# Changes to a minibinder against an SRPBCC family protein

The target is an SRPBCC family protein from Pseudomonadota.

Target sequence: MLDPIKKTIDVPCSAEDAFETFVNRVTHWWPRDKNSVSAMNGEVAKSVVIEPRLNGEVYEIGHDDTKHLWGSVTTYDPGKRLVLDWHIGLPADNASVVEVLFDQQSESTTTVTLIHSRWEVFGDKAADMRNGYNQGWVGVFEEAYRRACQA

Starting minibinder sequence: MEVLKEKTITAKDYDFILSVERDDDGERVAVIRAREKGSDEEYLEMIIKLADRGFLSLNYLSDEEMKEFLDEFEEHVRKNVDHVVKKIRALNAQ

Structure prediction before any mutation:
Amino acid sequence: MLDPIKKTIDVPCSAEDAFETFVNRVTHWWPRDKNSVSAMNGEVAKSVVIEPRLNGEVYEIGHDDTKHLWGSVTTYDPGKRLVLDWHIGLPADNASVVEVLFDQQSESTTTVTLIHSRWEVFGDKAADMRNGYNQGWVGVFEEAYRRACQA
Amino acid sequence: MEVLKEKTITAKDYDFILSVERDDDGERVAVIRAREKGSDEEYLEMIIKLADRGFLSLNYLSDEEMKEFLDEFEEHVRKNVDHVVKKIRALNAQ
């Protein structure tokens, strides 16, 4: 059983603002030209959505208005915790788990931790998938999301 | 680059070669090549590099999964022929 990926950053805003940026501003910071189903076809996704509620959908809208489901919200605790079933580019029954924790350190500083687990859904590809995501979250979470929190 | 799997299609006025290839860094990329139907001129090409492998990586696909990817890629091209050709031409007009 492979260990979860765990990435931790500090962002210069409150936990409430960090959560708001992650969920409600995702279309503005997610690398839609690289980390999307549209990108596999050489296109740029028009938008990315995390519906801000339990059982909300996570999806992109492609250049041609096609909806591509990425997952769903399994925990929605504003300012504290977001948990997603995650299956971008895959059938929903191949979902791994992405958890994001928001821990306010001061009035203007929050520690945000992303944890990606349940690699066993990929069977014999689990190690390869984990390795790829470990690299991918650097660009998406440690760079793009962090940058969005600094704006 | 090394071709790992490819398919050739004709759609509207164009011939396309769709492939999964390995670049010099060992990474798998998707490639689309286009030219006017029946021409013997060189294909114009667009290389689709996926920066974050684990999200939507081609690196770990089996032969069957590469075929499925190319079938889906073909479907995209057939629905978007003129858009795709315009993009490839713009990229190569540099």
């Amino acid at each position: 059983m492979l260990d979860p990926i765990k990435k931790t950053i500090d962002v210069p805003c409150s936990a409430e603002d960090a959560f708001e940026t992650f969920v409600n501003r995702v279309t503005h910071w997610w690398p839609r030209d690289k980390n999307s189903v549209s990108a596999m076809n050489g296109e740029v996704a028009k938008s990315v959505v995390i519906e801000p509620r339990l059982n909300g959908e996570v999806y992109e809208i492609g250049h041609d208005d096609t909806k591509h489901l990425w997952g769903s919200v399994t925990t929605y605790d504003p300012g504290k915790r977001l948990v997603l079933d995650w299956h971008i580019g895959l059938p929903a029954d191949n979902a791994s788990v992405v958890e994001v924790l928001f821990d306010q350190q001061s009035e203007s500083t929050t520690t945000v931790t992303l944890i990606h687990s349940r690699w066993e859904v990929f069977g014999d590809k689990a190690a390869d998938m984990r390795n790829g995501y470990n690299q991918g979250w650097v660009g998406v979470f440690e760079e793009a999301y962090r940058r969005a929190c600094q704006a | 680059m090394e071709v790992l799997k490819e398919k050739t299609i004709t759609a509207k006025d164009y011939d396309f070669i769709l492939s999964v290839e390995r670049d010099d860094d060992g990474e798998r990329v998707a490639v689309i090549r286009a030219r006017e139907k029946g021409s013997d001129e060189e294909y114009l090409e667009m290389i689709i590099k996926l920066a974050d492998r684990g999200f939507l990586s081609l690196n770990y696909l089996s032969d069957e999964e590469m075929k499925e990817f190319l079938d889906e890629f073909e479907e995209h091209v057939r629905k978007n022929v003129d858009h795709v050709v315009k993009k490839i031409r713009a990229l190569n007009a540099q």

All structures and effects on binding described here are computed predictions, not measurements.

## The binding loop and helix 1

Trial 1 makes the binder loop changes D52P and F55G, and the variant is predicted to bind more weakly than the starting design. F55 originally sits among target residues W30, W86, Y133, G136, W137 and V140, a largely aromatic pocket. Glycine vacates it, making only a backbone hydrogen bond to target Y133, while P52 trades a hydrogen bond to target N35 for contact with Q135. Either loss could contribute, and the starting design remains the running best.

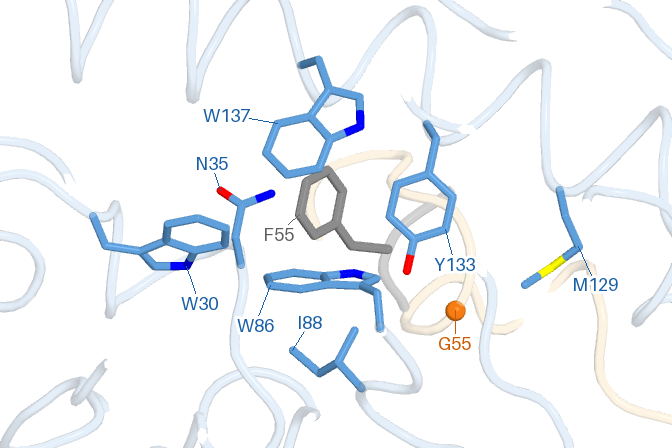
F55G is shown with the old side chain in gray, the new residue in orange and target residues, including W30, W86, Y133 and W137, in blue. Throughout, dashed lines are the polar contacts of just the one model drawn; the text goes by what most predictions agree on, which may be fewer bonds.

Trial 2 combines F55W with K87P and is predicted to diminish binding sharply. The complex cannot be modelled reliably, so the new contacts are unknown. Tryptophan may be too bulky for the pocket. Proline may distort helix 1, and it cannot reproduce the salt bridge from K87 to target E43 or the hydrogen bond to the target's G42 backbone.

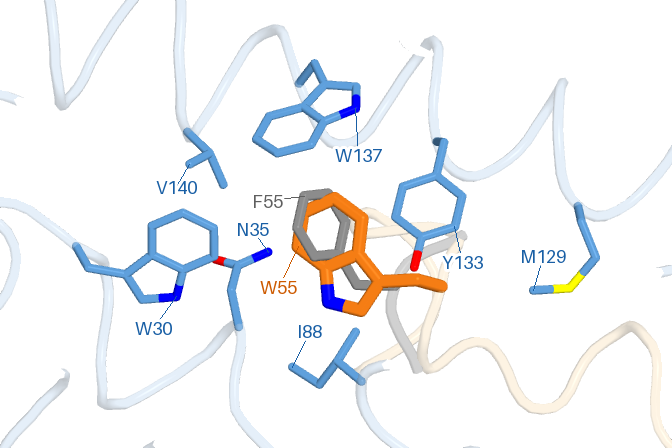
F55W is shown with target residues including W30, Y133, W137 and V140.

In trial 3, A30P in strand 3 and F73M in helix 1 are together predicted to boost binding. P30 grazes target M40, where alanine had no stable contact, and M73 replaces the phenylalanine's packing against target N41 with light contact to M40 and N41. Elsewhere, binder K79 gains a salt bridge to target D64 and a hydrogen bond to T66, while binder D52 loses contact with target G136. The benefit may come from a reseated helix, though neither change is isolated. Both enter the running best.

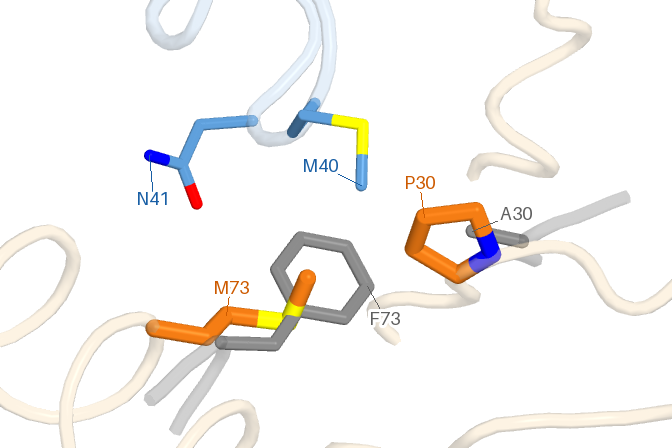
F73M and A30P are shown with target M40 and N41.

Trial 4, P30W with K87E, is expected to reduce affinity greatly. No dependable placement of the binder emerges. Glutamate at position 87 would put a negative charge beside target E43, the lysine's former partner, and tryptophan might crowd target M40.

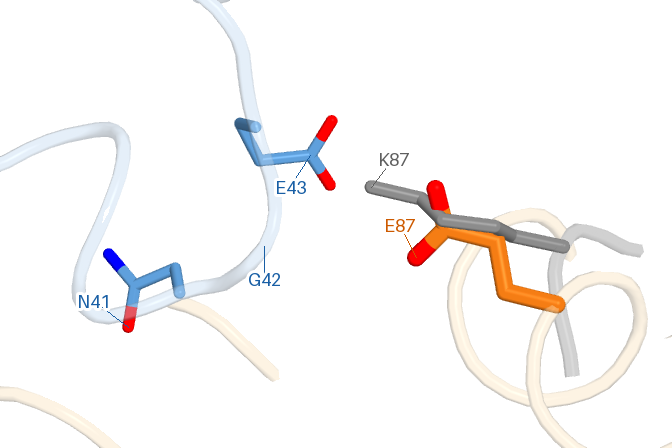
K87E is shown with target N41, G42 and E43.

With I32R and K79M in trial 5, the modelled interaction gets weaker. On strand 3, R32 forms a hydrogen bond to the backbone of target N41, a residue that isoleucine only brushed. Methionine, however, lacks the charged amine through which K79 engages target D64 and T66, and losing those contacts plausibly outweighs the new bond.

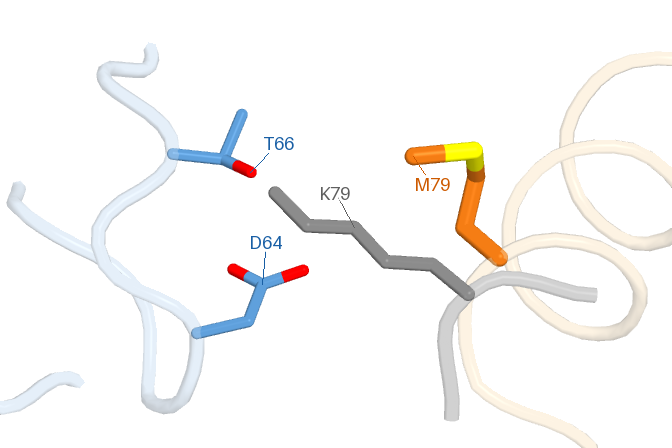
K79M is shown with target D64 and T66.

## Around target M40 and N41

Trial 6 introduces L50E, L56S and M73E, a combination predicted to be deleterious. Both loop leucines lie against target M40 in the running best. S56 retains that contact but loses target S36 and I88, E50 shifts from target A39 and M40 toward D33 and K34, and position 73 stays in marginal contact. The loop gains some interactions, including binder A51 with target M40 and a backbone hydrogen bond between binder D52 and target K34, but binder K79 loses its polar bonds. Reduced nonpolar packing is one possible cause.

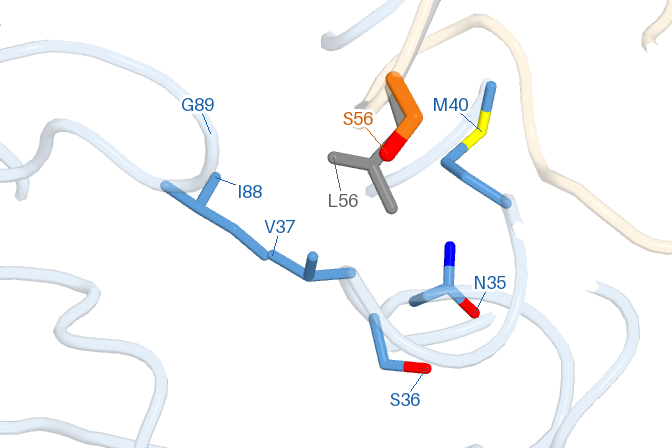
L56S is shown with target residues including S36, M40 and I88.

Trial 7 makes L50N alone, and the design is predicted to bind more tightly. Asparagine leaves target A39 and M40 to rest lightly near D33 and K34. Binder A51 takes over the vacated contacts, and binder D52 gains a backbone-to-backbone hydrogen bond with target K34, suggesting that the loop settles into a better fit. A similar rearrangement occurs in trial 6, so the penalty there probably arises from the other changes or the charge of E50. L50N is carried forward.

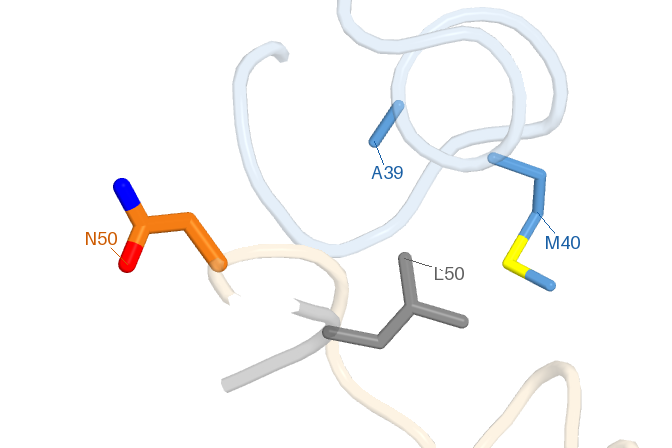
L50N is shown with target A39 and M40.

Trial 8 combines D24E, M46L and E75K and is expected to enhance affinity. Loop position 24 and helix position 75 have no persistent target contact before or after, and L46 in strand 4 gives up the methionine's faint contact with target N41. The contacts do not explain the gain. All three changes join the running best.

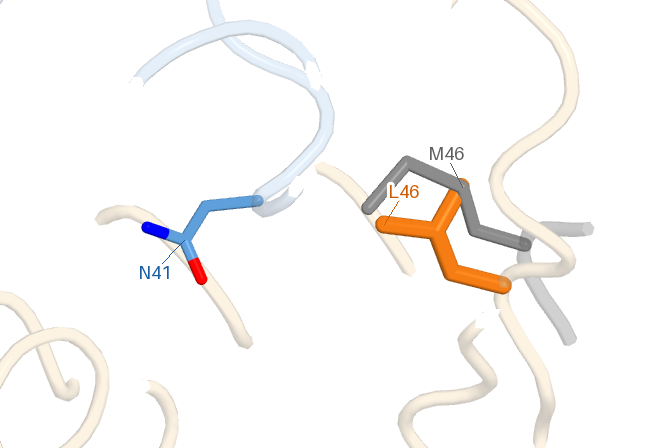
M46L is shown with target N41.

## The aromatic pocket and its rim

In trial 9, F55N, L56T and K79Y make the modelled interaction much weaker. N55 only skims target G132 instead of filling the pocket, and T56 loses the leucine's contacts with target S36, M40 and I88. Y79 still lies against target D64 but makes no hydrogen bond to T66. Replacing adjacent hydrophobic side chains with smaller polar ones probably accounts for much of the loss.

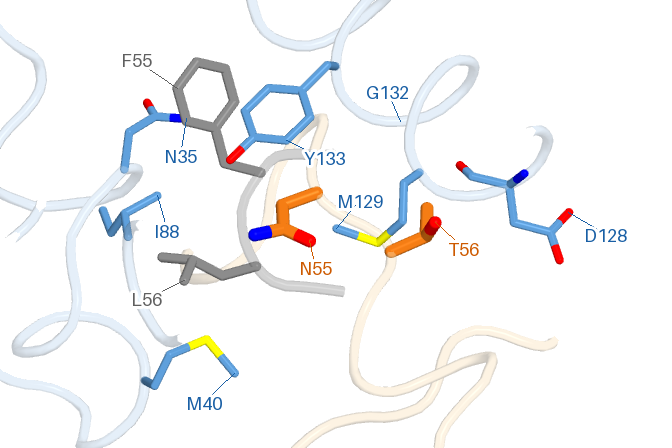
F55N and L56T are shown with target residues including M40, I88, G132 and Y133.

Trial 10, comprising G54Y, E65D and K79S, is predicted to be strongly deleterious. Y54 adds packing against target G132, Q135 and G136, where glycine made little contact. On helix 1, however, the shorter D65 loses the salt bridge to target K125, and S79 no longer reaches target D64 or T66. Side-chain length appears useful at these polar sites, although replacing glycine could also strain the loop.

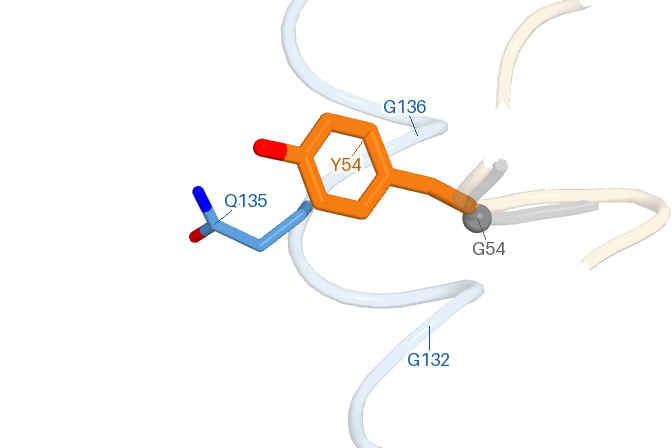
G54Y is shown with target G132, Q135 and G136.

Trial 11 pairs F55L with E65R and is predicted to diminish binding. Leucine keeps contact with target W30, Y133 and G136 and adds N35, but misses W86, W137 and V140, suggesting that it fills the pocket less completely than an aromatic ring. The charge reversal at position 65 removes the salt bridge to target K125, and arginine instead meets target P91 and N94.

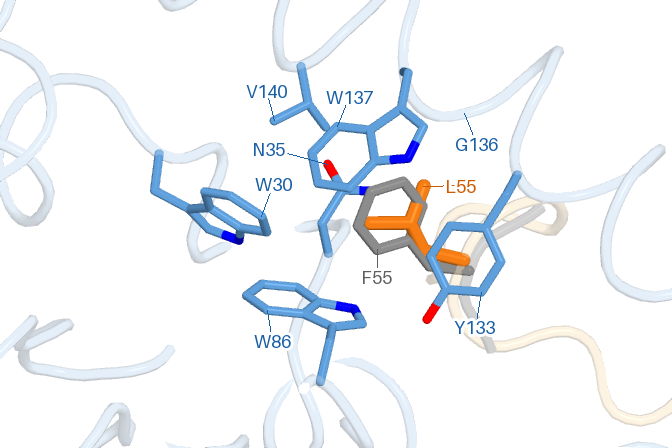
F55L is shown with target residues including W30, W86, Y133 and W137.

## Loop contacts with target D33 to M40

The trial 12 changes, N50S and E65T, are expected to reduce affinity. In the running best, N50 forms a hydrogen bond to the backbone of target D33, whereas serine bonds to that of A39. The short, uncharged T65 loses target K125 altogether. This again points to a useful salt bridge, though the altered loop bond may also matter.

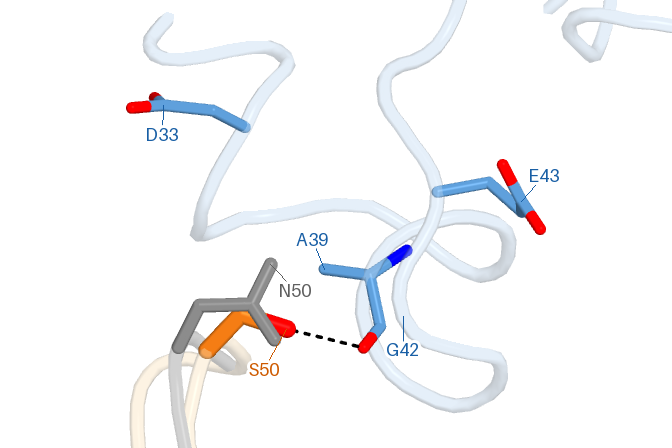
N50S is shown with target D33, A39, G42 and E43.

In trial 13, A51K is predicted to be roughly neutral. Lysine gives up the alanine's packing against target A39 and M40, and the hydrogen bonds from binder N50 and D52 to the target's D33 and K34 backbone also disappear. The contacts leave it unclear why these losses cost so little. The running best keeps A51.

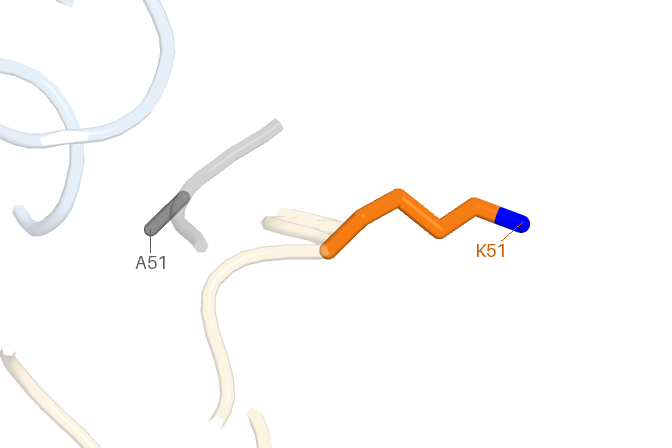
A51K is shown with the old binder superimposed on the new pose and no target residue near enough to draw.

With L56A and K87R, the trial 14 variant is predicted to bind far more weakly. R87 preserves the lysine's hydrogen bond to the target's G42 backbone and its salt bridge to E43. Alanine, by contrast, loses the leucine's packing against target S36, M40 and I88. The truncation at position 56 is therefore the likelier cause, although it is not tested alone.

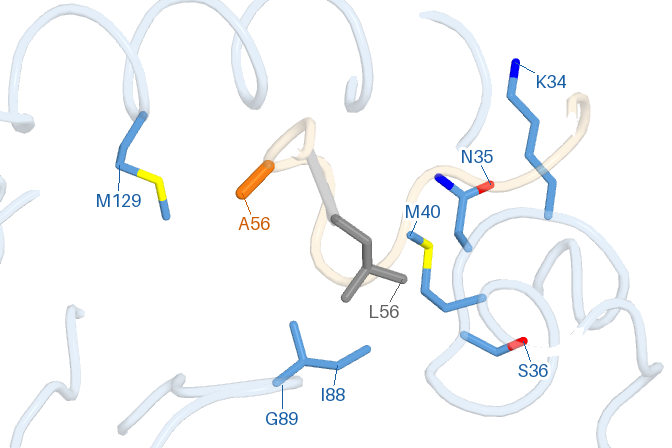
L56A is shown with target residues including S36, M40 and I88.

## The binding loop and its flanks

Trial 15 makes S62D, and predicted binding is essentially unchanged. Serine and aspartate both sit at the fringe of target K125, and the added negative charge forms no salt bridge, consistent with a peripheral position. S62 is retained.

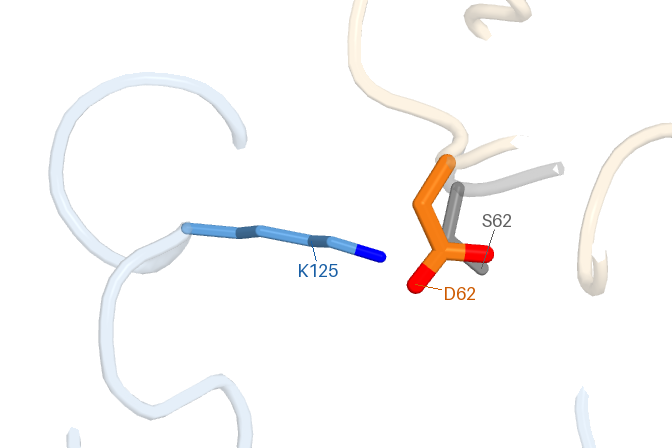
S62D is shown with target K125.

In trial 16, D52N and L58N are predicted to diminish binding greatly. D52 lies against target K34 and N35 and forms hydrogen bonds to both, whereas the similarly sized asparagine holds no stable contact. N58 only brushes target M40, against which leucine packed, and binder N50 loses its bond to target D33. The carboxylate may help seat the loop, while leucine probably suits the nonpolar methionine better than an amide does.

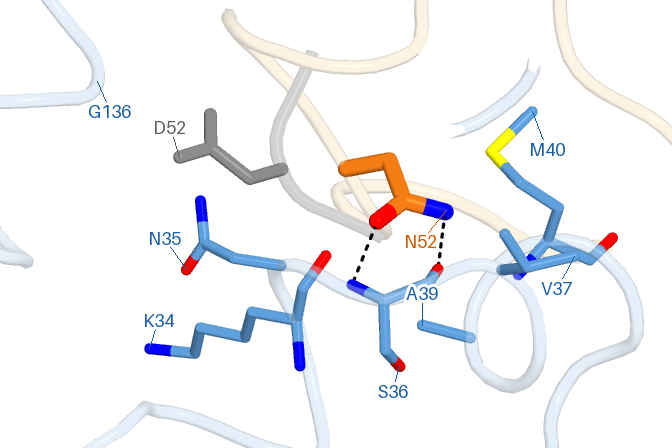
D52N is shown with target residues including K34, N35 and S36.

Trial 17 introduces I48M and S62A, and the modelled interaction gets weaker. On strand 4, methionine contacts target M40, N41 and G42 just as isoleucine does, and A62 loses only a glancing contact with target K125. The contacts offer no clear explanation, though the β-branched isoleucine may support the strand better.

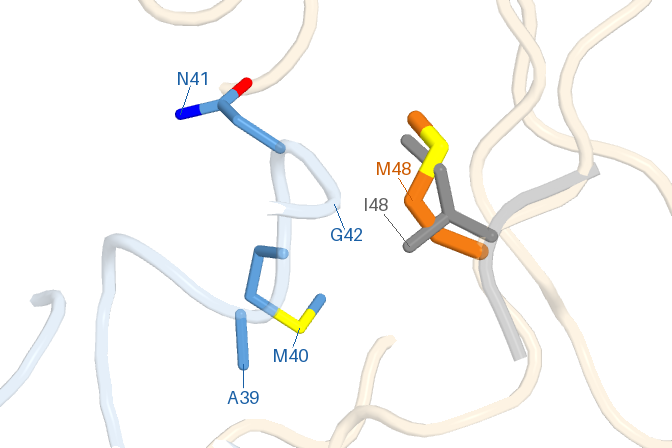
I48M is shown with target A39, M40, N41 and G42.

Trial 18 combines T8K, F55G and Y60K and is expected to reduce affinity substantially. Position 8 in strand 1 makes no lasting target contact in either form. K60 keeps the tyrosine's contact with target D128, adding a salt bridge to it and a backbone hydrogen bond to target K125. These gains apparently cannot offset the emptied pocket at G55, together with binder L56 losing target S36 and I88 and binder N50 losing target D33.

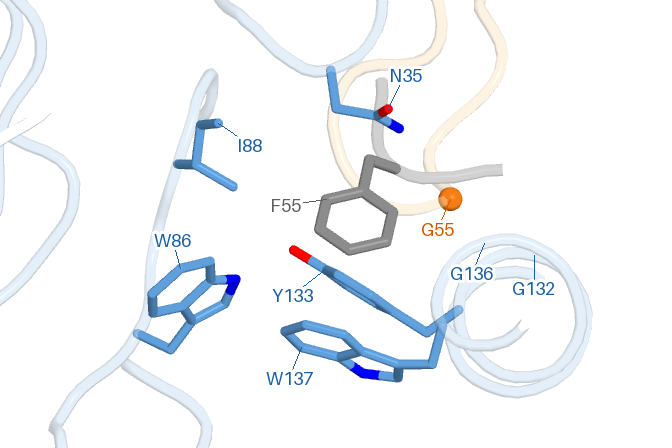
F55G is shown with target residues including W86, I88, Y133 and W137.

## The complete interface

The best design overall comes from trial 8 and carries D24E, A30P, M46L, L50N, F73M and E75K. It is predicted to bind much more tightly than the starting design, and its interface is modelled with confidence.

Final sequence: MEVLKEKTITAKDYDFILSVERDEDGERVPVIRAREKGSDEEYLELIIKNADRGFLSLNYLSDEEMKEFLDEMEKHVRKNVDHVVKKIRALNAQ

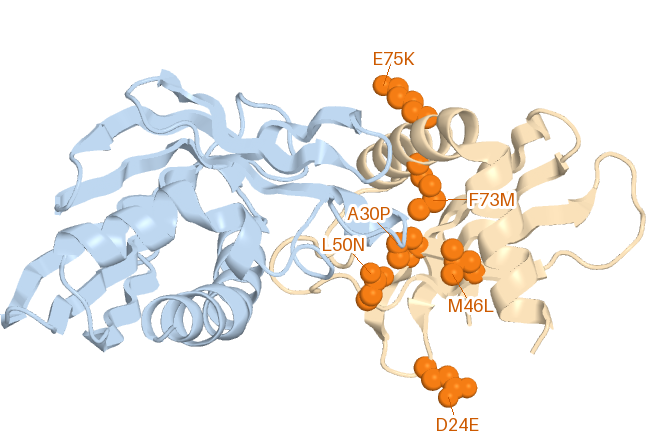
The whole final complex is shown with the target in pale blue, the binder in pale orange and side chains that differ from the start as orange spheres.

The predictions favor a binder with a hydrophobic center: phenylalanine at position 55 in the target's aromatic pocket, leucine at 56 against target M40 and I88, and nonpolar I48 and L58 around M40. Beside this center, they favor asparagine at 50 and aspartate at 52, which form hydrogen bonds along the target's D33 to N35 loop. On binder helix 1, they favor long side chains of complementary charge, with E65 facing target K125, K79 facing target D64 and T66, and K87 facing target E43.

Most of these preferences are inferred from combined changes, and only L50N is predicted to be beneficial in isolation. Taken together, the predictions argue against smaller or polar residues at binder positions 55 and 56, against shortening or reversing the charged side chains of helix 1, and, more tentatively, against proline at 87 or added bulk at 30, 54 and 55.